# Tuning an antibody against a four-helix bundle

The target was a four-helix bundle protein from Saprospirales.

Target sequence: MHLGIMEIFDPEKPYDLDKRIRAFVLEIFEFVEGLPNNSAGRNVRNQLVRCASSVGSNYRAARRGRSNKEYIAKLGICEEEGDESCYWLELCIDAKWNVEKKAEPLLKEANEITAIIVYLIKKAKGRL

Starting antibody Fv, numbered sequentially along each chain: VH: EVQLVESGAEVKKPGASVKVSCKASGYDFDAATTHWVRQAPGQRLEWMGWIFQFKGNKKYSQKFQDRVTITRDTSASTAYMELSSLRSEDTAIYYCARELVVIRKKSSGGRIYILDYWGQGTLVTVSS VL: QSALTQPASVSGSPGQSITISCTGTSSDIGDDDAVSWFQQHPGKAPKLMLYDDSKRASGVSSRFSGSKSGNTASLTISGLQAEDEADYYCSSSKSASYQVFGGGTKLTVL

Predicted structure:
């Protein structure tokens, strides 16, 4: 077993990705507690919690899908919500809210989860 | 089999630029992160930065951020590192390395990042 | 730029055990940071030996073991052999995958 291949590029282990997404969502829950308590900060908090949670719930739904078409459709939602999570995290950094040390690793993770989802979609469509 | 093959040794004059390539095989390059690390003669390893190939987003060390540009060509499975305004102290071996994300089994999850496969190194000599 | 502190050199005889230390500040080696160890023979790229403080990379002999306590990581090589003569580097992987390297330790097998 090669350590690197099994940990990052093994779509045959969907429970590993489920755990990774869950950890990301919980980290987002902690992160948003540090946002400013003003109109913009509360909006970003609400939106970021929503889209990050949606990645997790839709990935779980994709795993329970009855068909390849359902699987692909649910992963498409994960991709959209993953990308939206990136957007809100980028805004936190651009807003100069002094949260970039915590936002940057989450942005890296959101980007990576989104890329894995895109890979799974391509594989399910036979484009790999 | 995972491989990272770097471009050949280079001799440059002060003030010039160098661009080192790193061709990857044996894994999904698009979903991976590549790091650049250099080692001057008799000196420690110095981290320069990383690129996530999927979106091309990157992070540079503060020491090199004004002179380094890390890019990739996903169609060629190749990462690049360009260092400008070269000086004699930039004489070093430049390595590319693949990042592996390892998922911890804690209840909330967690991530660690390791450099599991390295290129053979590219010697860049800067002399007048 | 932060750096981890390692002894400049260590030596041992064949069959002995040796330990190389790697110390950082709490910000360089915190509870959530993972320490890796690399072996580098002359003219070769670094090779990953240990990761996540104590886990061996694929194909690495059980003679290599690691630990972390507080802000100090340790690499222990038991049953020292001539081919173990190399430079050894520790690294700490930080949030967002920033990497901090130690200064390296030259192991001589006498």
């Amino acid at each position: 077993m090669h350590l690197g291949i099994m940990e990052i590029f093994d779509p045959e282990k969907p429970y590993d990705l489920d755990k990774r997404i869950r950890a990301f969502v919980l980290e987002i829950f902690e992160f948003v507690e540090g946002l400013p308590n003003n109109s913009a900060g509360r909006n970003v908090r609400n939106q970021l919690v929503r889209c990050a949670s949606s990645v997790g719930s839709n990935y779980r739904a994709a795993r329970r899908g009855r068909s390849n078409k359902e699987y692909i459709a649910k992963l498409g939602i994960c991709e959209e919500e993953g990308d939206e999570s990136c957007y809100w995290l980028e805004l936190c950094i651009d807003a100069k809210w002094n949260v970039e040390k915590k936002a940057e690793p989450l942005l890296k993770e959101a980007n990576e989860i989104t890329a894995i989802i895109v890979y799974l979609i391509k594989k399910a469509k036979g484009r790999l | 089999e995972v491989q990272l093959v770097e471009s050949g040794a280079e001799v440059k004059k002060p003030g010039a630029s160098v661009k080192v390539s790193c061709k990857a095989s044996g894994y999904d390059f698009d979903a991976a992160t590549t790091h650049w690390v250099r080692q001057a003669p008799g000196q420690r390893l110095e981290w320069m930065g990383w690129i996530f190939q999927f979106k091309g987003n990157k992070k540079y060390s503060q020491k090199f951020q004004d002179r380094v540009t890390i890019t990739r060509d996903t169609s060629a499975s190749t990462a690049y590192m360009e260092l400008s305004s070269l000086r004699s102290e930039d004489t070093a071996i430049y390595y590319c390395a693949r990042e592996l994300v390892v998922i911890r089994k804690k209840s909330s999850g967690g991530r660690i990042y390791i450099l599991d496969y390295w290129g053979q190194g590219t010697l860049v000599t800067v002399s007048s | 730029q932060s750096a981890l502190t390692q002894p400049a050199s260590v030596s041992g005889s064949p069959g002995q055990s040796i330990t190389i230390s790697c110390t950082g500040t709490s910000s360089d080696i915190g509870d959530d940071d993972a320490v890796s160890w690399f072996q580098q023979h002359p003219g070769k790229a670094p090779k990953l030996m240990l990761y996540d403080d104590s886990k061996r990379a694929s194909g690495v002999s059980s003679r290599f073991s690691g630990s972390k306590s507080g802000n100090t990581a340790s690499l222990t090589i038991s049953g020292l052999q001539a081919e173990d003569e190399a430079d050894y580097y520790c690294s700490s992987s930080k949030s967002a995958s920033y990497q901090v390297f130690g200064g390296g330790t030259k192991l001589t097998v006498l």

All structures and binding outcomes here were predicted by computation, and none has been measured.

## The heavy chain along the target's C-terminal helix

The first mutant combined heavy Y27V with heavy E99Y, and was predicted to engage the target less strongly than its parent, the best design so far. Heavy position 27 made no steady contact either way. Heavy E99 had formed a salt bridge with target K108, while tyrosine hydrogen-bonded to target K108 and E112 and packed against the latter. The pose shifted, and heavy Y113 lost its contact with target K108. Losing the salt bridge may have been the cost, though neither substitution was tested alone.

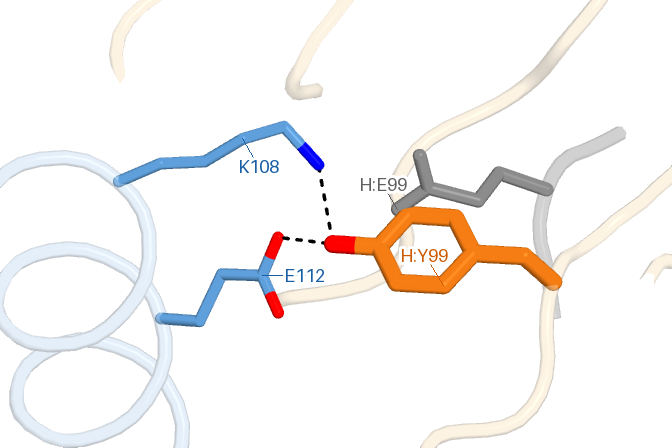
Heavy E99Y beside target K108 and E112, with the old side chain gray, the new one orange and target residues blue. Only one of the repeated predictions is pictured each time, with dashes for its possible hydrogen bonds; only those that persist from model to model count as bonds in the text.

Set against the parent, heavy F54W was indistinguishable in predicted binding. Phenylalanine in CDR-H2 already rested against target A115 and V118. Tryptophan also reached target T114, without evident benefit, and was not kept.

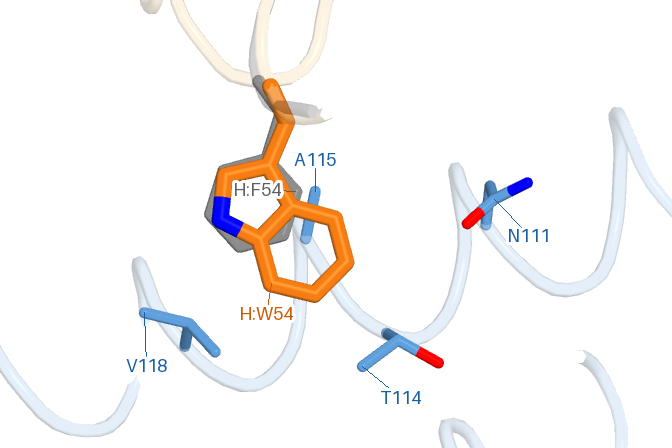
Heavy F54W with target N111, T114, A115 and V118.

With heavy T33Y and light Y51V, modelled binding appeared unaffected. Heavy T33 in CDR-H1 had only grazed target K108 and E112; tyrosine packed against both and hydrogen-bonded to the glutamate. Light position 51, in the framework, went from brushing target L3 to packing against target F9. The pose shifted, with heavy V101 gaining contacts and heavy W50 and V102 losing theirs. These changes may have cancelled out, and the parent stayed.

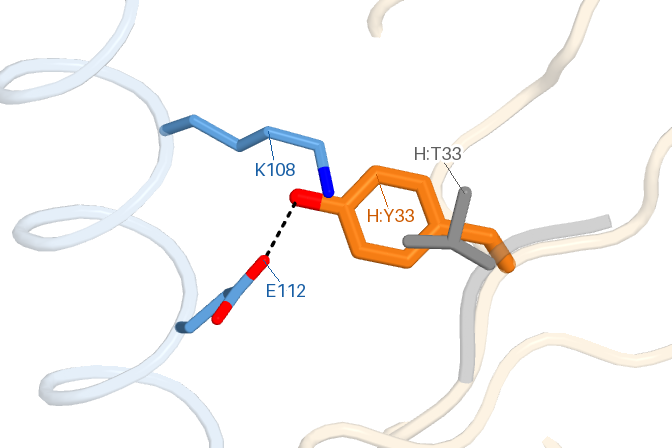
Heavy T33Y with target K108 and E112.

The heavy F54M mutant was predicted to bind less strongly than the parent. Methionine still touched target A115 but lost target V118. In the shifted pose, the heavy G110 backbone gained a hydrogen bond to target E27, while heavy V102 left target E7. Since tryptophan had been tolerated, this small hydrophobic patch seemed to prefer a broad aromatic ring to a flexible chain.

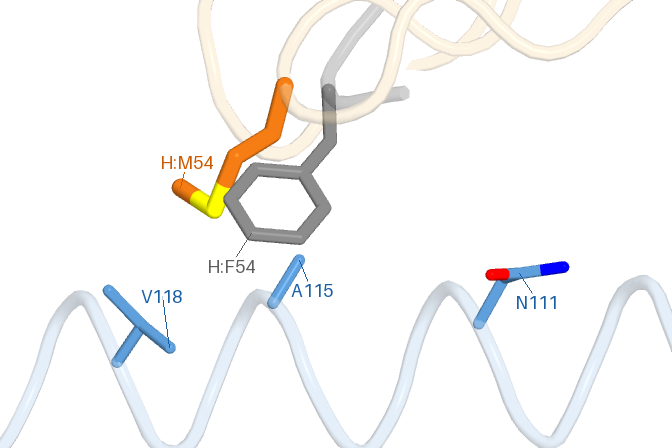
Heavy F54M with target N111, A115 and V118.

## The charged residues of CDR-H3

Compared with the parent, heavy E99R was far inferior in computed binding. Arginine formed a salt bridge with target E112, but gave up the one with target K108 and placed a positive charge near both that lysine and target R20. Heavy Y113 and light S97 also lost their packing against the lysine. In this mixed-charge neighbourhood, complementing target K108 apparently mattered more than pairing with target E112.

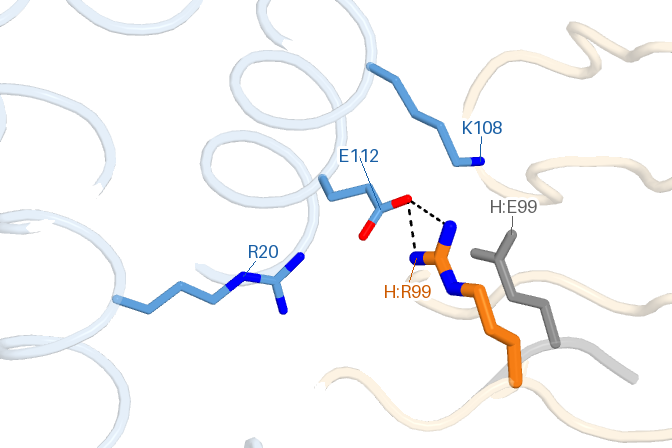
Heavy E99R among target R20, K108 and E112.

With heavy R111Y and light Y51G, predicted binding appeared greatly diminished. Heavy R111 had formed salt bridges with target E27 and E109, which a neutral tyrosine cannot reproduce, whereas light Y51 had hardly touched the target. That made the arginine the likelier loss, but the mutant could not be placed reliably, so its contacts were unknown.

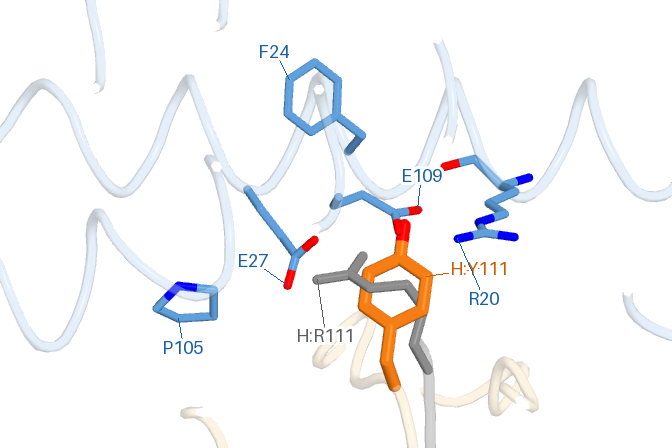
Heavy R111Y laid onto the parent's pose, near target R20, F24, E27, P105 and E109.

The mutant carrying heavy R111L and light Y51W was predicted to engage the target far less strongly than the parent. Again, no trustworthy pose emerged. A large drop had now accompanied both a tiny and a bulky residue at light position 51. This pointed to the shared loss of heavy R111's charge, although that change was never isolated.

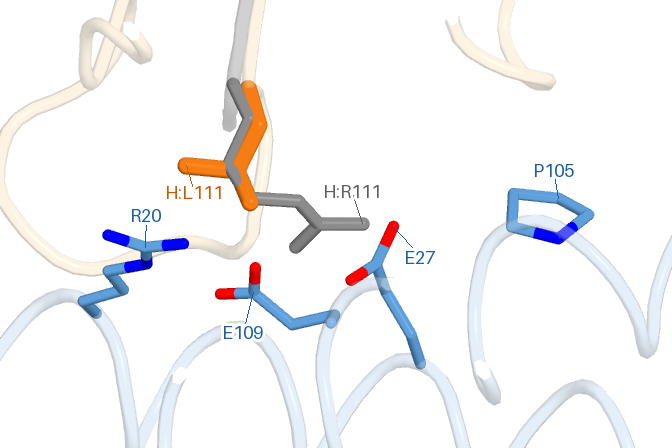
Heavy R111L laid onto the parent's pose, near target R20, E27, P105 and E109.

## CDR-H1 and the surface around target Y119

Set beside the parent, heavy D28Q showed about the same predicted binding. Aspartate and glutamine both packed against target Y119, suggesting that this contact did not need a charge. Elsewhere, heavy K105 came near the like-charged target K19. The substitution was not retained.

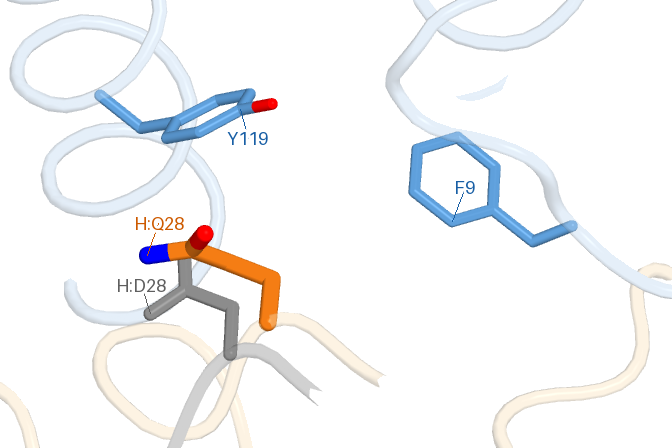
Heavy D28Q with target F9 and Y119.

In the presence of heavy A31I, modelled binding appeared enhanced. Alanine had made no lasting contact, while isoleucine reached target P11, A115, I116 and Y119. The larger, branched side chain probably buried hydrophobic surface where the target's N-terminal loop met the helix. Light Y51 also picked up target M6. This mutant became the parent.

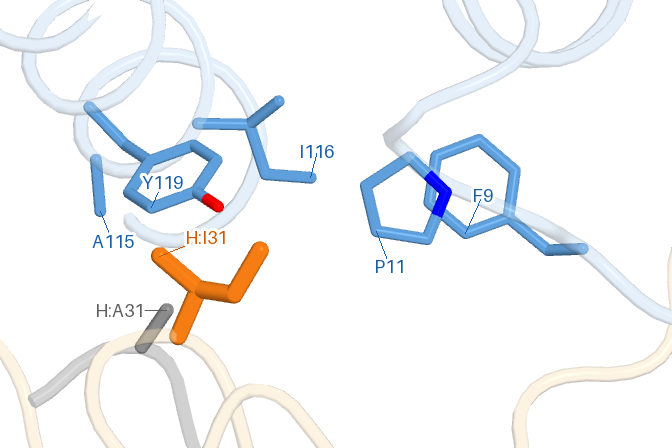
Heavy A31I with target F9, P11, A115, I116 and Y119.

## CDR-H3 between the target's loop and helices

Against this new parent, heavy E99G with heavy I103F was far inferior in predicted binding. Phenylalanine preserved the backbone hydrogen bond to target E7 and the packing against target R20, and added target K19. Glycine, however, erased the salt bridge to target K108, and heavy Y113 slipped off that lysine too. New contacts with target I8 did not compensate. Given the earlier mutants, losing heavy E99 was the likelier cause, but the phenylalanine could not be cleared.

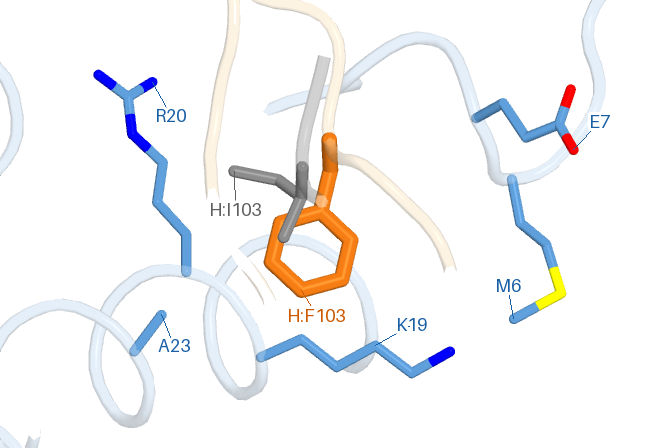
Heavy I103F with target M6, E7, K19, R20 and A23.

With heavy Y113N, computed binding appeared unaffected. Tyrosine had lain against target K108, which asparagine only skimmed. Heavy V101 gained packing elsewhere, while heavy K55 and light Y51 lost some. The ring seemed dispensable, so its lost contact probably did not explain the heavy E99 results. The parent was unchanged.

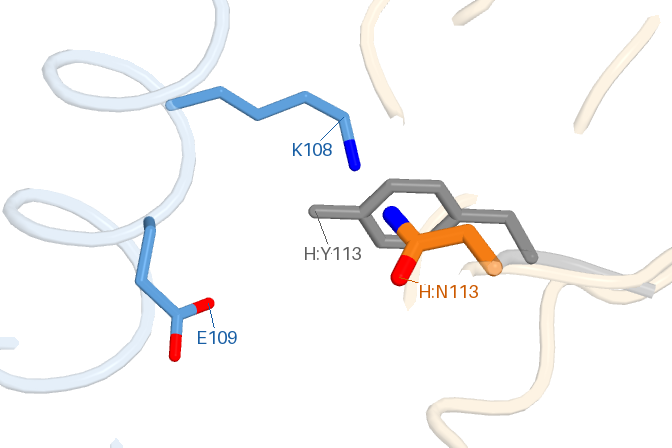
Heavy Y113N with target K108 and E109.

The heavy I103L mutant was predicted to engage the target more strongly than the parent. Leucine retained the backbone hydrogen bond to target E7 and the contact with target R20, and also reached target F9 and D16. Heavy V101 gained target F9 as well, while light Y51 left target M6. Because the two side chains are isomers, the gain likely came from shape, with leucine branching one carbon farther out. Heavy I103L joined heavy A31I in the parent.

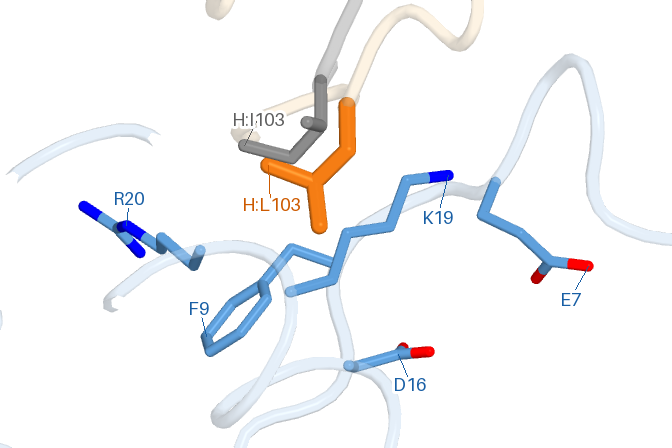
Heavy I103L with target E7, F9, D16, K19 and R20.

## Loop positions in CDR-H3 and CDR-H2

Compared with that parent, heavy S107D was indistinguishable in modelled binding. Neither serine nor aspartate touched the target consistently, so the added charge presumably had no partner. It was not carried forward.

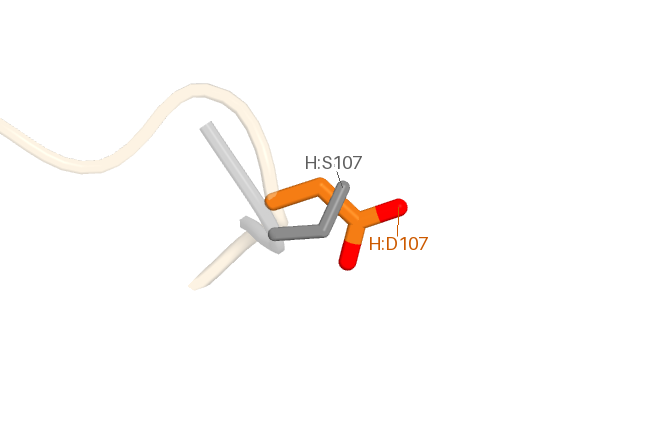
Heavy S107D, with no target residue close enough to be drawn.

With heavy Q53P and heavy G109I, predicted binding appeared enhanced. Neither position had a steady target contact before or after. Elsewhere, heavy T33 gained a hydrogen bond to target K108, and heavy F54 reached target T114. Heavy D28 no longer sat near the like-charged target E12 but lost a hydrogen bond to target Y119, as did heavy K55 to target N111. Adding proline and removing glycine can both stiffen loops, but the contacts did not settle the cause, and neither substitution could be credited alone. Both were kept.

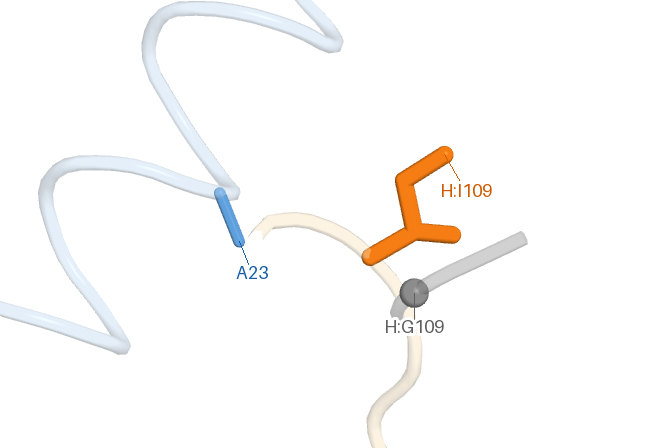
Heavy G109I with target A23.

## What this target wants from a binder

The best design carried heavy A31I, Q53P, I103L and G109I. It was predicted to bind far better than the starting antibody, with a confidently modelled interface.

Final sequence: VH: EVQLVESGAEVKKPGASVKVSCKASGYDFDIATTHWVRQAPGQRLEWMGWIFPFKGNKKYSQKFQDRVTITRDTSASTAYMELSSLRSEDTAIYYCARELVVLRKKSSIGRIYILDYWGQGTLVTVSS VL: QSALTQPASVSGSPGQSITISCTGTSSDIGDDDAVSWFQQHPGKAPKLMLYDDSKRASGVSSRFSGSKSGNTASLTISGLQAEDEADYYCSSSKSASYQVFGGGTKLTVL

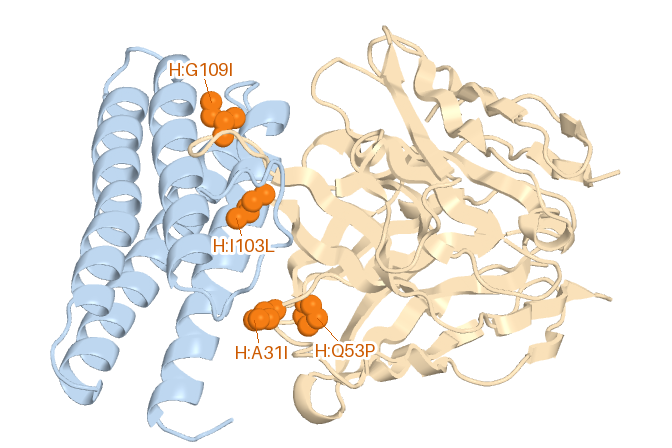
The whole final complex, with the target pale blue, the binder pale orange and side chains that differ from the start as orange spheres.

The predictions favored keeping complementary charges: glutamate at heavy 99 for target K108, and arginine at heavy 111 for target E27 and E109. Heavy K55 and K59 also formed salt bridges, with target D83 and E104 respectively, but were never varied.

Around those charges, they favored well-fitted hydrophobic side chains: isoleucine at heavy 31 between target P11 and Y119, an aromatic ring at heavy 54 over target A115 and V118, and leucine at heavy 103 against target F9, D16 and R20. Backbone hydrogen bonds from heavy V101 and L103 held the target's N-terminal loop, and heavy P53 and I109 were favored as a pair.

Heavy positions 28, 107 and 113 tolerated the substitutions tried. The predictions argued against trading the ring at heavy 54 for methionine and, above all, against reversing the charge at heavy 99. Every mutant that gave up heavy E99 or R111 was expected to bind less well, even when it gained other contacts.